The target is a ribosomal protein S18-alanine N-acetyltransferase from Sneathiella, or possibly one domain of it. The site spans a helix, neighboring loops and several strands, and exposes both hydrophobic and charged side chains.

Target sequence: MRLSHDYLTEETAAPVIAVLHQACFDPGWSEADFKSLLSVPGGLIQITSLDHAPIGFCFYRLVADEAEIITIGVLPEYRNRTVGARLLEKGQEKLAGLNIKTLFLEVSETNLSAQKLYENMGFSVTGRRKNYYTEAAEKVDALIMGKTLNSNNFH

Starting sequence of the 63-residue minibinder: MSRIESFFRRFPAIYRLYRSLKRSGSLRGGLSAEDEEAVRTLARMKGLSPEDTEELLAFMRSQ

Here is the predicted structure of the unmutated complex.
Amino acid sequence: MRLSHDYLTEETAAPVIAVLHQACFDPGWSEADFKSLLSVPGGLIQITSLDHAPIGFCFYRLVADEAEIITIGVLPEYRNRTVGARLLEKGQEKLAGLNIKTLFLEVSETNLSAQKLYENMGFSVTGRRKNYYTEAAEKVDALIMGKTLNSNNFH
Amino acid sequence: MSRIESFFRRFPAIYRLYRSLKRSGSLRGGLSAEDEEAVRTLARMKGLSPEDTEELLAFMRSQ
Repeated sequence: MRLSHDYLTEETAAPVIAVLHQACFDPGWSEADFKSLLSVPGGLIQITSLDHAPIGFCFYRLVADEAEIITIGVLPEYRNRTVGARLLEKGQEKLAGLNIKTLFLEVSETNLSAQKLYENMGFSVTGRRKNYYTEAAEKVDALIMGKTLNSNNFH
Repeated sequence: MSRIESFFRRFPAIYRLYRSLKRSGSLRGGLSAEDEEAVRTLARMKGLSPEDTEELLAFMRSQ
């Protein structure tokens, strides 16, 4: 499996991430939504492709030395821990190269498989948002997870 | 803790967007229509009520 990764900051990236987002989520976010978010400095789009076909994405918000995953997804037919983990590993490499020291994300408290994936990748819980998600007509909390991005000190 | 501080703790993505706007100087002299739309877009994505969204925007305009 050969994956490639592109990193984009211009609004011209909005159509491709919107198509991917809408294939991963219902409701998905629109091209206009992504253009609007990109109009504020610090938006970074990662597109992950297999054999030049986009199969996954991540939208990051960067400010100072912090970044947050705003949304992340892999097309259903390519969903497995390997593709998602590789996407996020490459994203972290890019962020570290941009001098980002800490990466944050949010995950539903009931999404145990995603939590385990993030823990295995070195994220830990740093906070909680009460009643963030609505699942089956009930509110559930969001966990805020963070990871300090290591730099190589062999310079 | 102020109502805005408590709000930013509950919505870190909104807080980071606010910090981006402040660091870029975009909040000086008011909030542009483009930046207001970005705030409204992220607020909707994070499930803020219309009332909370308007309170957030009023705070940002006062900065």

All structures and binding outcomes described here came from calculation, and none from experiment. Every replacement was made in the binder, and each mutant was built on and compared with the baseline, meaning the best design up to that point.

## Ser2→Thr

Ser2, in a loop at the binder's N-terminus, had no steady contact with the target. The replacement was predicted to be neutral, and the baseline stayed. Threonine made no steady contact either, so its extra methyl group probably had little to act on.

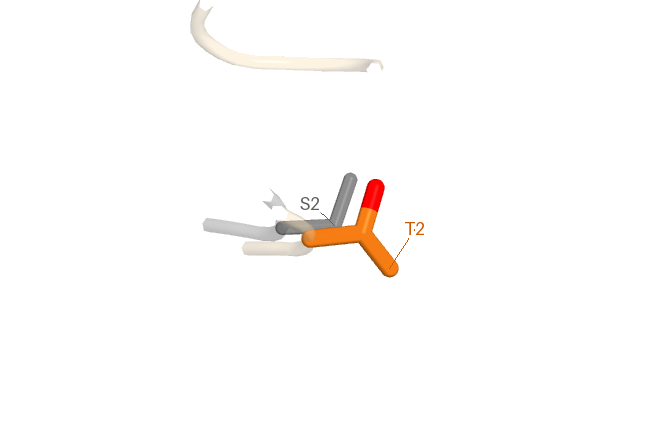
Ser2→Thr, with no target residue near enough to draw; close-ups show the old side chain in gray, the new one in orange and target residues in blue. Here and below, any dashes link polar atoms that lie close in one sampled model; some don't hold up in repeat predictions, and the text doesn't count them.

## Ser6→Glu

Ser6, in the binder's first helix, also made no lasting contact. With glutamate there, predicted binding was essentially unchanged, and serine was retained. The new negative charge found no steady partner on the target.

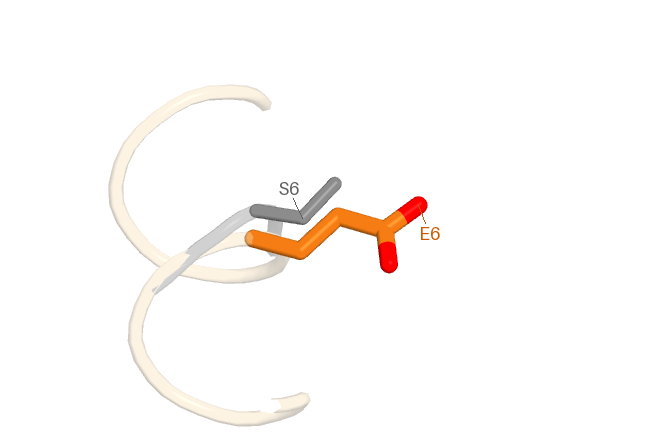
Ser6→Glu, with no target residue close enough to appear.

## Met45→Leu

Met45, in the binder's third helix, lay against the target's Trp29, Asp33 and Leu37. The leucine mutant was expected to be a stronger binder and became the baseline.

Leu45 kept Trp29 and Asp33 but no longer reached Leu37. Nearby, binder Thr41 gained contact with target Ser36, and binder Lys46 traded its salt bridge with target Glu106 for a hydrogen bond to the backbone of target Ile70. Leucine is shorter and less flexible than methionine, and may have let the helix settle more comfortably.

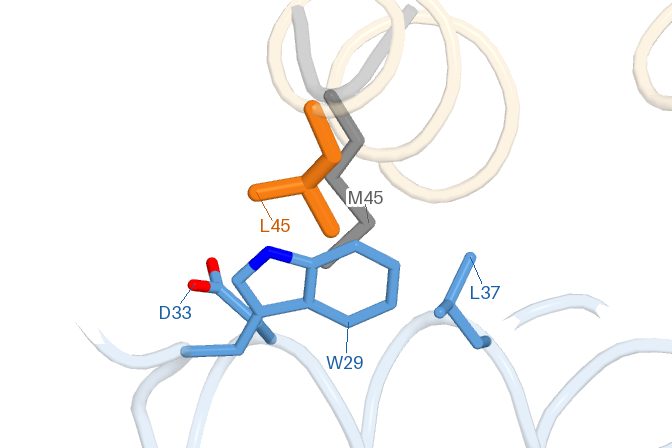
Met45→Leu beside target Trp29, Asp33 and Leu37.

## Leu17→Ile

Leu17, in the binder's second helix, rested on the target's Val40 and Arg61. The calculation strongly disfavored the replacement, and it was dropped. Ile17 touched the same residues, so the contacts did not explain the result. Isoleucine branches closer to the backbone than leucine, which may have fitted poorly in this particular sequence.

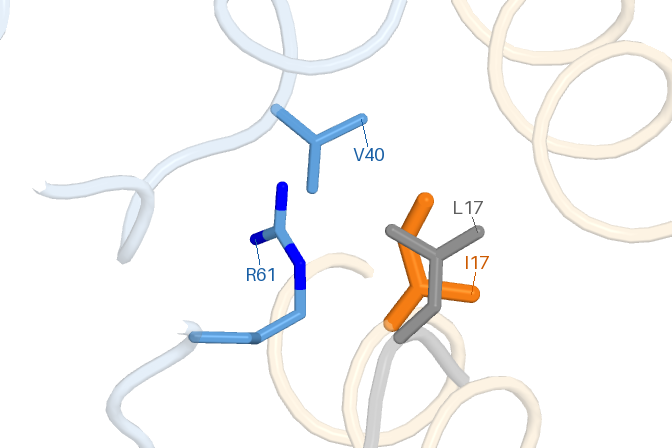
Leu17→Ile with target Val40 and Arg61.

## Ser20→Phe

Ser20, in the second helix, formed a hydrogen bond with the backbone of target Pro41. Phenylalanine was predicted to impair binding severely, so serine stayed.

The ring lay against target Val40, Pro41 and Val63, but the hydrogen bond was gone. Binder Arg23 also lost touch with target Ala64, and binder Glu34 came near the like-charged target Glu11. A bulky ring probably shifted the binder at a spot better suited to a small polar side chain.

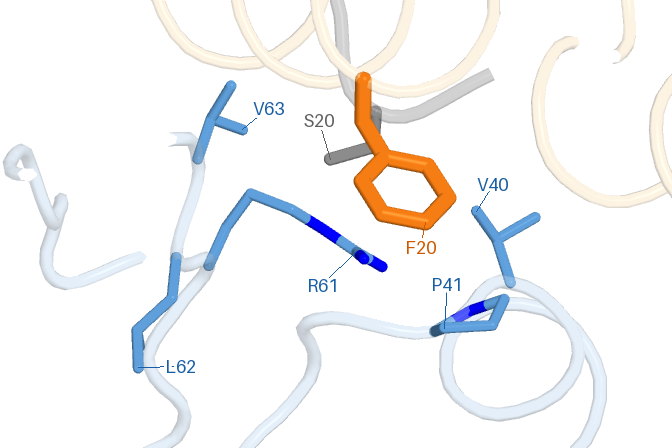
Ser20→Phe among target Val40, Pro41, Arg61, Leu62 and Val63.

## Leu42→Met

Leu42, in the third helix, contacted the target's Leu37. This replacement was predicted to improve binding and was carried forward. Met42 kept Leu37 and also reached target Ile70. Its longer, unbranched side chain likely bridged the two hydrophobic residues in a way that leucine could not.

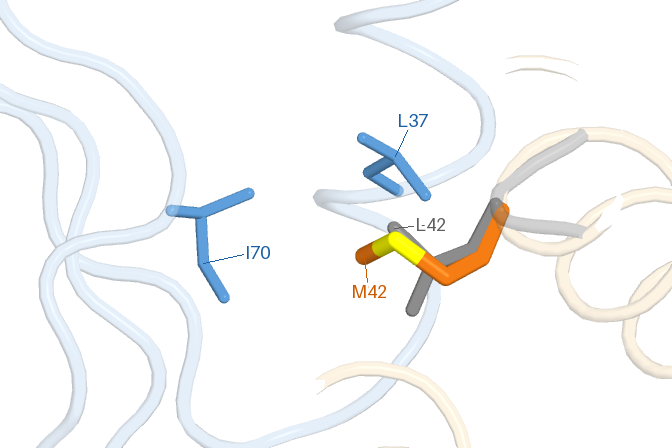
Leu42→Met next to target Leu37 and Ile70.

## Leu21→Phe + Ser24→Gln + Met42→Phe

In the second helix, Leu21 sat against target Val40 and Ser24 only grazed target Pro41, while Met42 spanned target Leu37 and Ile70. The mutant was expected to be a much weaker binder and was set aside.

Both phenylalanines kept their predecessors' partners, Gln24 made fuller contact with Pro41, and binder Leu45 reached target Leu37. However, the binder's Glu34, Ala38 and Thr41 lost their contacts with the target's Ser39, Ser36 and Leu37, respectively. The added bulk may have displaced the third helix, though no single replacement could be blamed.

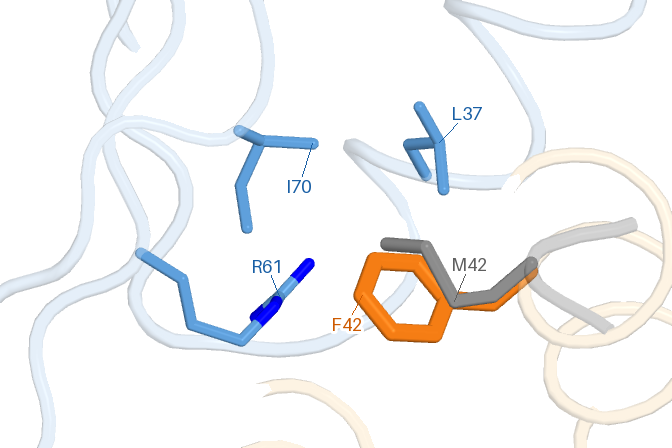
Met42→Phe with target Leu37, Arg61 and Ile70.

## Glu34→Lys

Glu34, early in the third helix, touched target Ser39 and lay near target Glu11. Reversing its charge was predicted to be neutral, and the baseline was kept. Lys34 removed the like-charge pairing, stayed against Ser39 and formed a hydrogen bond to its backbone. These apparent gains may have counted for little because water screens exposed polar interactions.

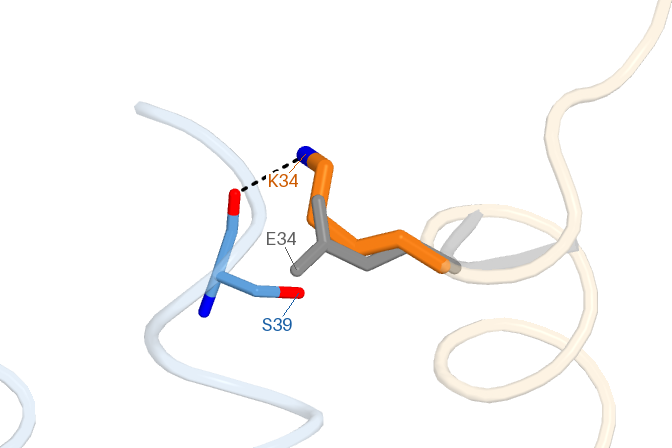
Glu34→Lys beside target Ser39.

## Ser20→Pro + Glu34→Pro + Leu45→Ala

In the baseline, Ser20 bonded to the backbone of target Pro41, Glu34 met target Ser39 near Glu11, and Leu45 covered target Trp29 and Asp33. The combination was predicted to be highly deleterious and was discarded.

The binder could not be placed reliably, so no new contacts could be read. Proline lacks the backbone NH that helices depend on, and alanine offers little surface to a tryptophan. Either effect, or both, could have contributed.

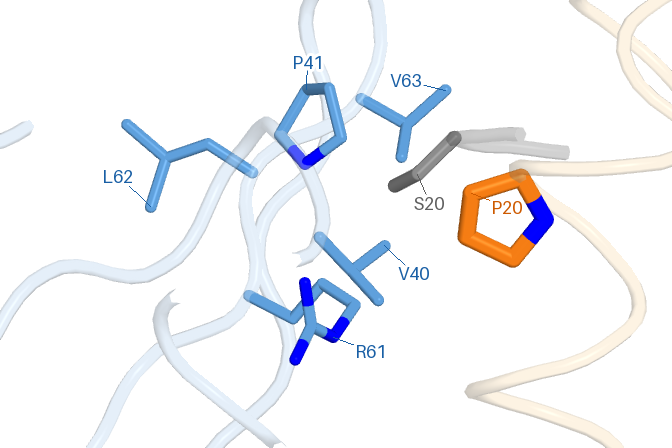
Ser20→Pro with target Val40, Pro41, Arg61, Leu62 and Val63.

## Phe11→Leu

Phe11, in the loop between the binder's first two helices, leaned on target Arg129. The calculation disfavored leucine, and phenylalanine remained. Leu11 still touched Arg129, so the kind of contact may have mattered: an aromatic face can interact with arginine's flat, charged group in a way that an aliphatic side chain cannot.

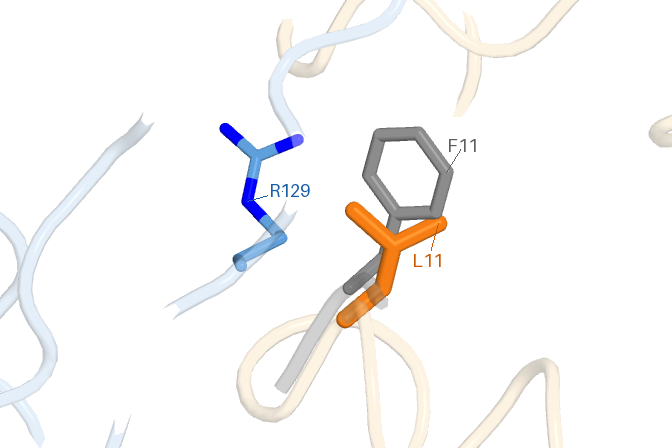
Phe11→Leu against target Arg129.

## Phe7→Leu + Leu17→Ile + Leu56→Val

Phe7 in the first helix and Leu56 in the fourth had no steady target contacts, whereas Leu17 touched target Val40 and Arg61. Together the replacements were predicted to be beneficial, and all three entered the baseline.

Leu7 and Val56 made no steady contacts either. Ile17 kept only Val40, and binder Met42 gained target Trp29. Leu17→Ile alone had been strongly disfavored, but that was before Met42 was present and without these two companions. Smaller side chains may have repacked the binder so that isoleucine fitted, although no individual replacement could be credited.

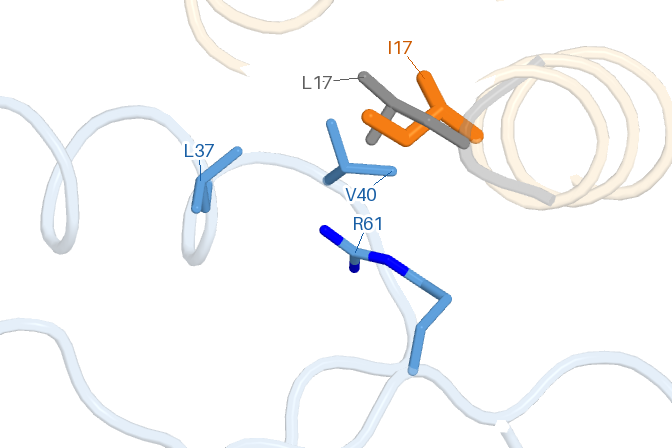
Leu17→Ile near target Leu37, Val40 and Arg61.

## Pro12→Asp + Met42→Lys + Leu45→Tyr

Pro12, at the start of the second helix, touched target Glu68. Met42 contacted target Trp29, Leu37 and Ile70, and Leu45 contacted Trp29 and Asp33. This mutant was expected to be a far weaker binder and was not kept.

No dependable binding arrangement emerged. Aspartate could have repelled Glu68, lysine would have brought charge into a hydrophobic patch, and tyrosine may have crowded Trp29. These possibilities could not be separated.

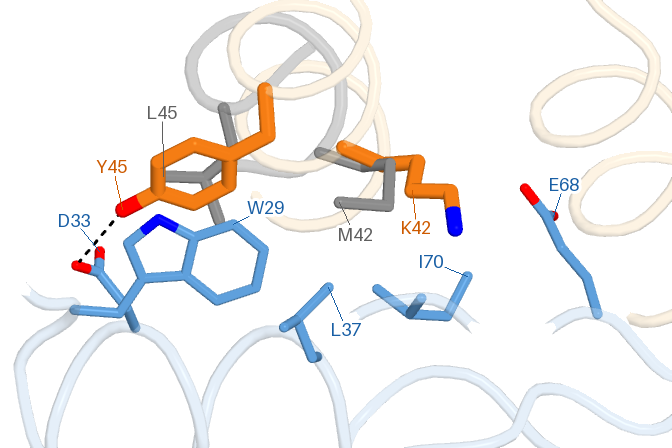
Met42→Lys + Leu45→Tyr with target Trp29, Asp33, Leu37, Glu68 and Ile70.

## Arg16→Tyr

Arg16, in the second helix, formed salt bridges with target Glu66 and Glu68 and lay along Arg61 and Glu68. Tyrosine was predicted to make little difference to binding, so arginine stayed.

Tyr16 rested on target Arg61, Val63 and Glu68 and formed a hydrogen bond with Glu66, while binder Met42 lost target Trp29. The ring and its hydroxyl probably made up for the missing salt bridges.

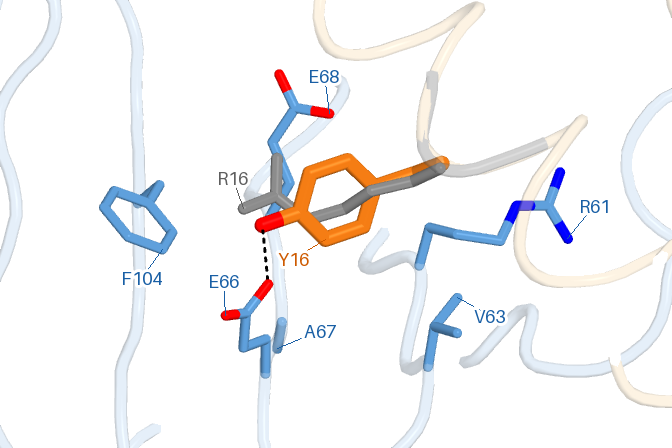
Arg16→Tyr among target Arg61, Val63, Glu66, Ala67, Glu68 and Phe104.

## Glu34→Thr

Glu34 still lay against target Ser39. The calculation neither favored nor disfavored threonine, and the baseline stood. Thr34 only brushed Ser39. Together with the lysine result, this suggested that neither charge nor close contact mattered much here.

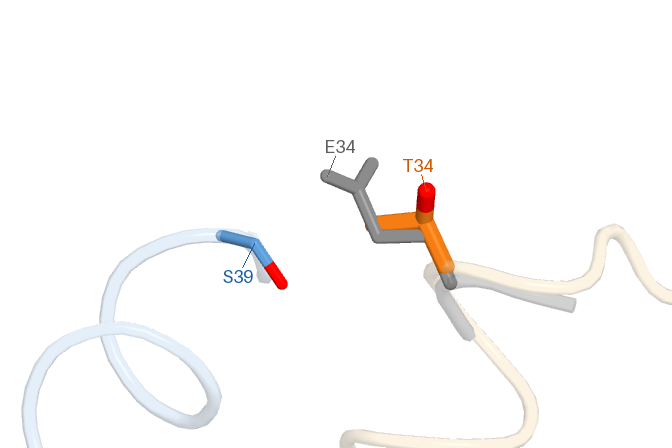
Glu34→Thr next to target Ser39.

## Ala38→Leu

Ala38, in the third helix, made a hydrogen bond through its backbone to target Ser36. Leucine was predicted to impair binding greatly and was rejected.

Leu38 pressed on target Leu37 and Val40, but the hydrogen bond disappeared. The binder's Arg16, Ile17 and Met42 also lost the target's Arg61, Val40 and Trp29, respectively. The larger side chain probably acted as a wedge, loosening both contacting helices.

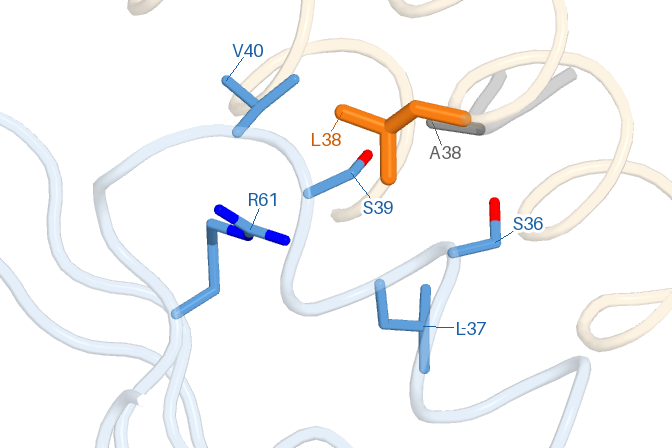
Ala38→Leu with target Ser36, Leu37, Ser39, Val40 and Arg61.

## Arg23→Gly

Arg23, late in the second helix, touched target Ala64. Removing its side chain was predicted to be neutral, and the baseline was unchanged. Gly23 had no steady target contact, which suggested that the contact with Ala64 contributed little.

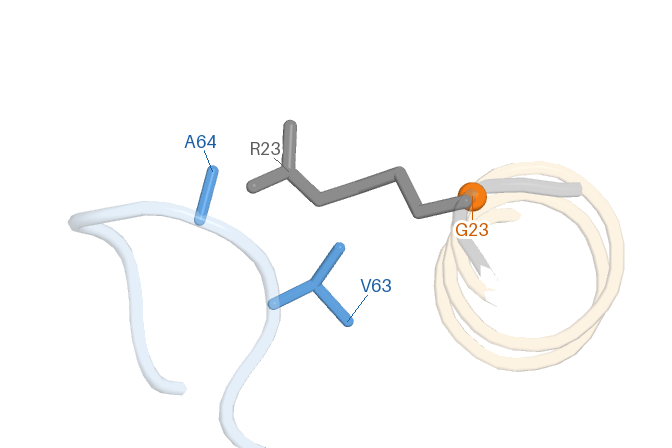
Arg23→Gly near target Val63 and Ala64.

## Arg23→Val

The same arginine, resting on target Ala64, was next replaced by valine. This mutant was expected to bind about as well as the baseline and was not adopted. Val23 just grazed target Val63, and binder Met42 lost target Trp29. As with Arg16→Tyr, that loss had no evident predicted cost, so the Met42–Trp29 contact was probably dispensable.

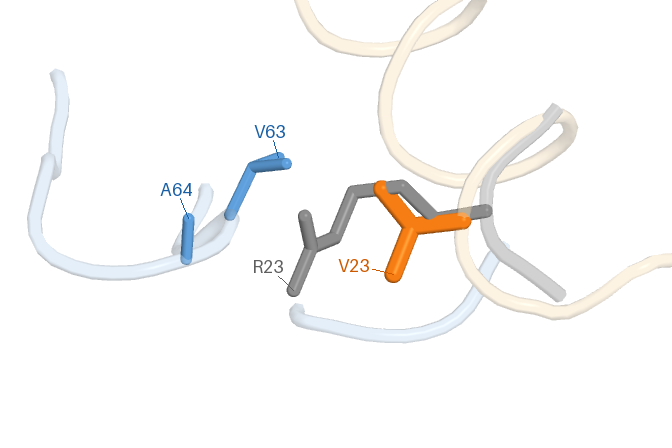
Arg23→Val beside target Val63 and Ala64.

## The final design and what the target wants

The best design carried Phe7→Leu + Leu17→Ile + Leu42→Met + Met45→Leu + Leu56→Val. It was expected to be a much stronger binder than the starting design, and its interface was modelled with confidence.

Final sequence: MSRIESLFRRFPAIYRIYRSLKRSGSLRGGLSAEDEEAVRTMARLKGLSPEDTEEVLAFMRSQ

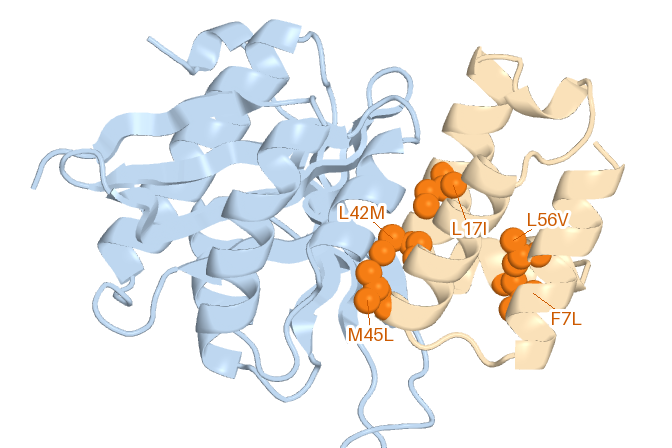
The final complex, with the target in pale blue, the binder in pale orange and the side chains that differ from the start as orange spheres.

The binder's second and third helices carried most of the interface. On the third, the predictions favored medium-sized hydrophobic side chains: methionine at 42, reaching target Leu37 and Ile70, and leucine at 45, against target Trp29 and Asp33. Binder Thr41, Arg44 and Lys46 added polar bonds to target Ser36, Asp33 and the Ile70 backbone, respectively, but were never varied.

On the second helix, aliphatic residues at 17 and 21 covered target Val40, with the preference at 17 depending on the rest of the binder. Position 16 accepted arginine or tyrosine, both able to lie across the target's strands and bond to Glu66, which also paired with binder Arg19. In the preceding loop, the calculation preferred phenylalanine to leucine at 11, near target Arg129. Binder positions 2, 6, 23 and 34 tolerated the single replacements tried.

Above all, the predictions favored keeping binder Ser20 and Ala38 small. Bulky side chains there gained hydrophobic contacts but lost hydrogen bonds and were strongly disfavored. They also argued against prolines in the contacting helices, charge at 42 and extra aromatic bulk at 21, 42 or 45, although those replacements were tested only in combinations.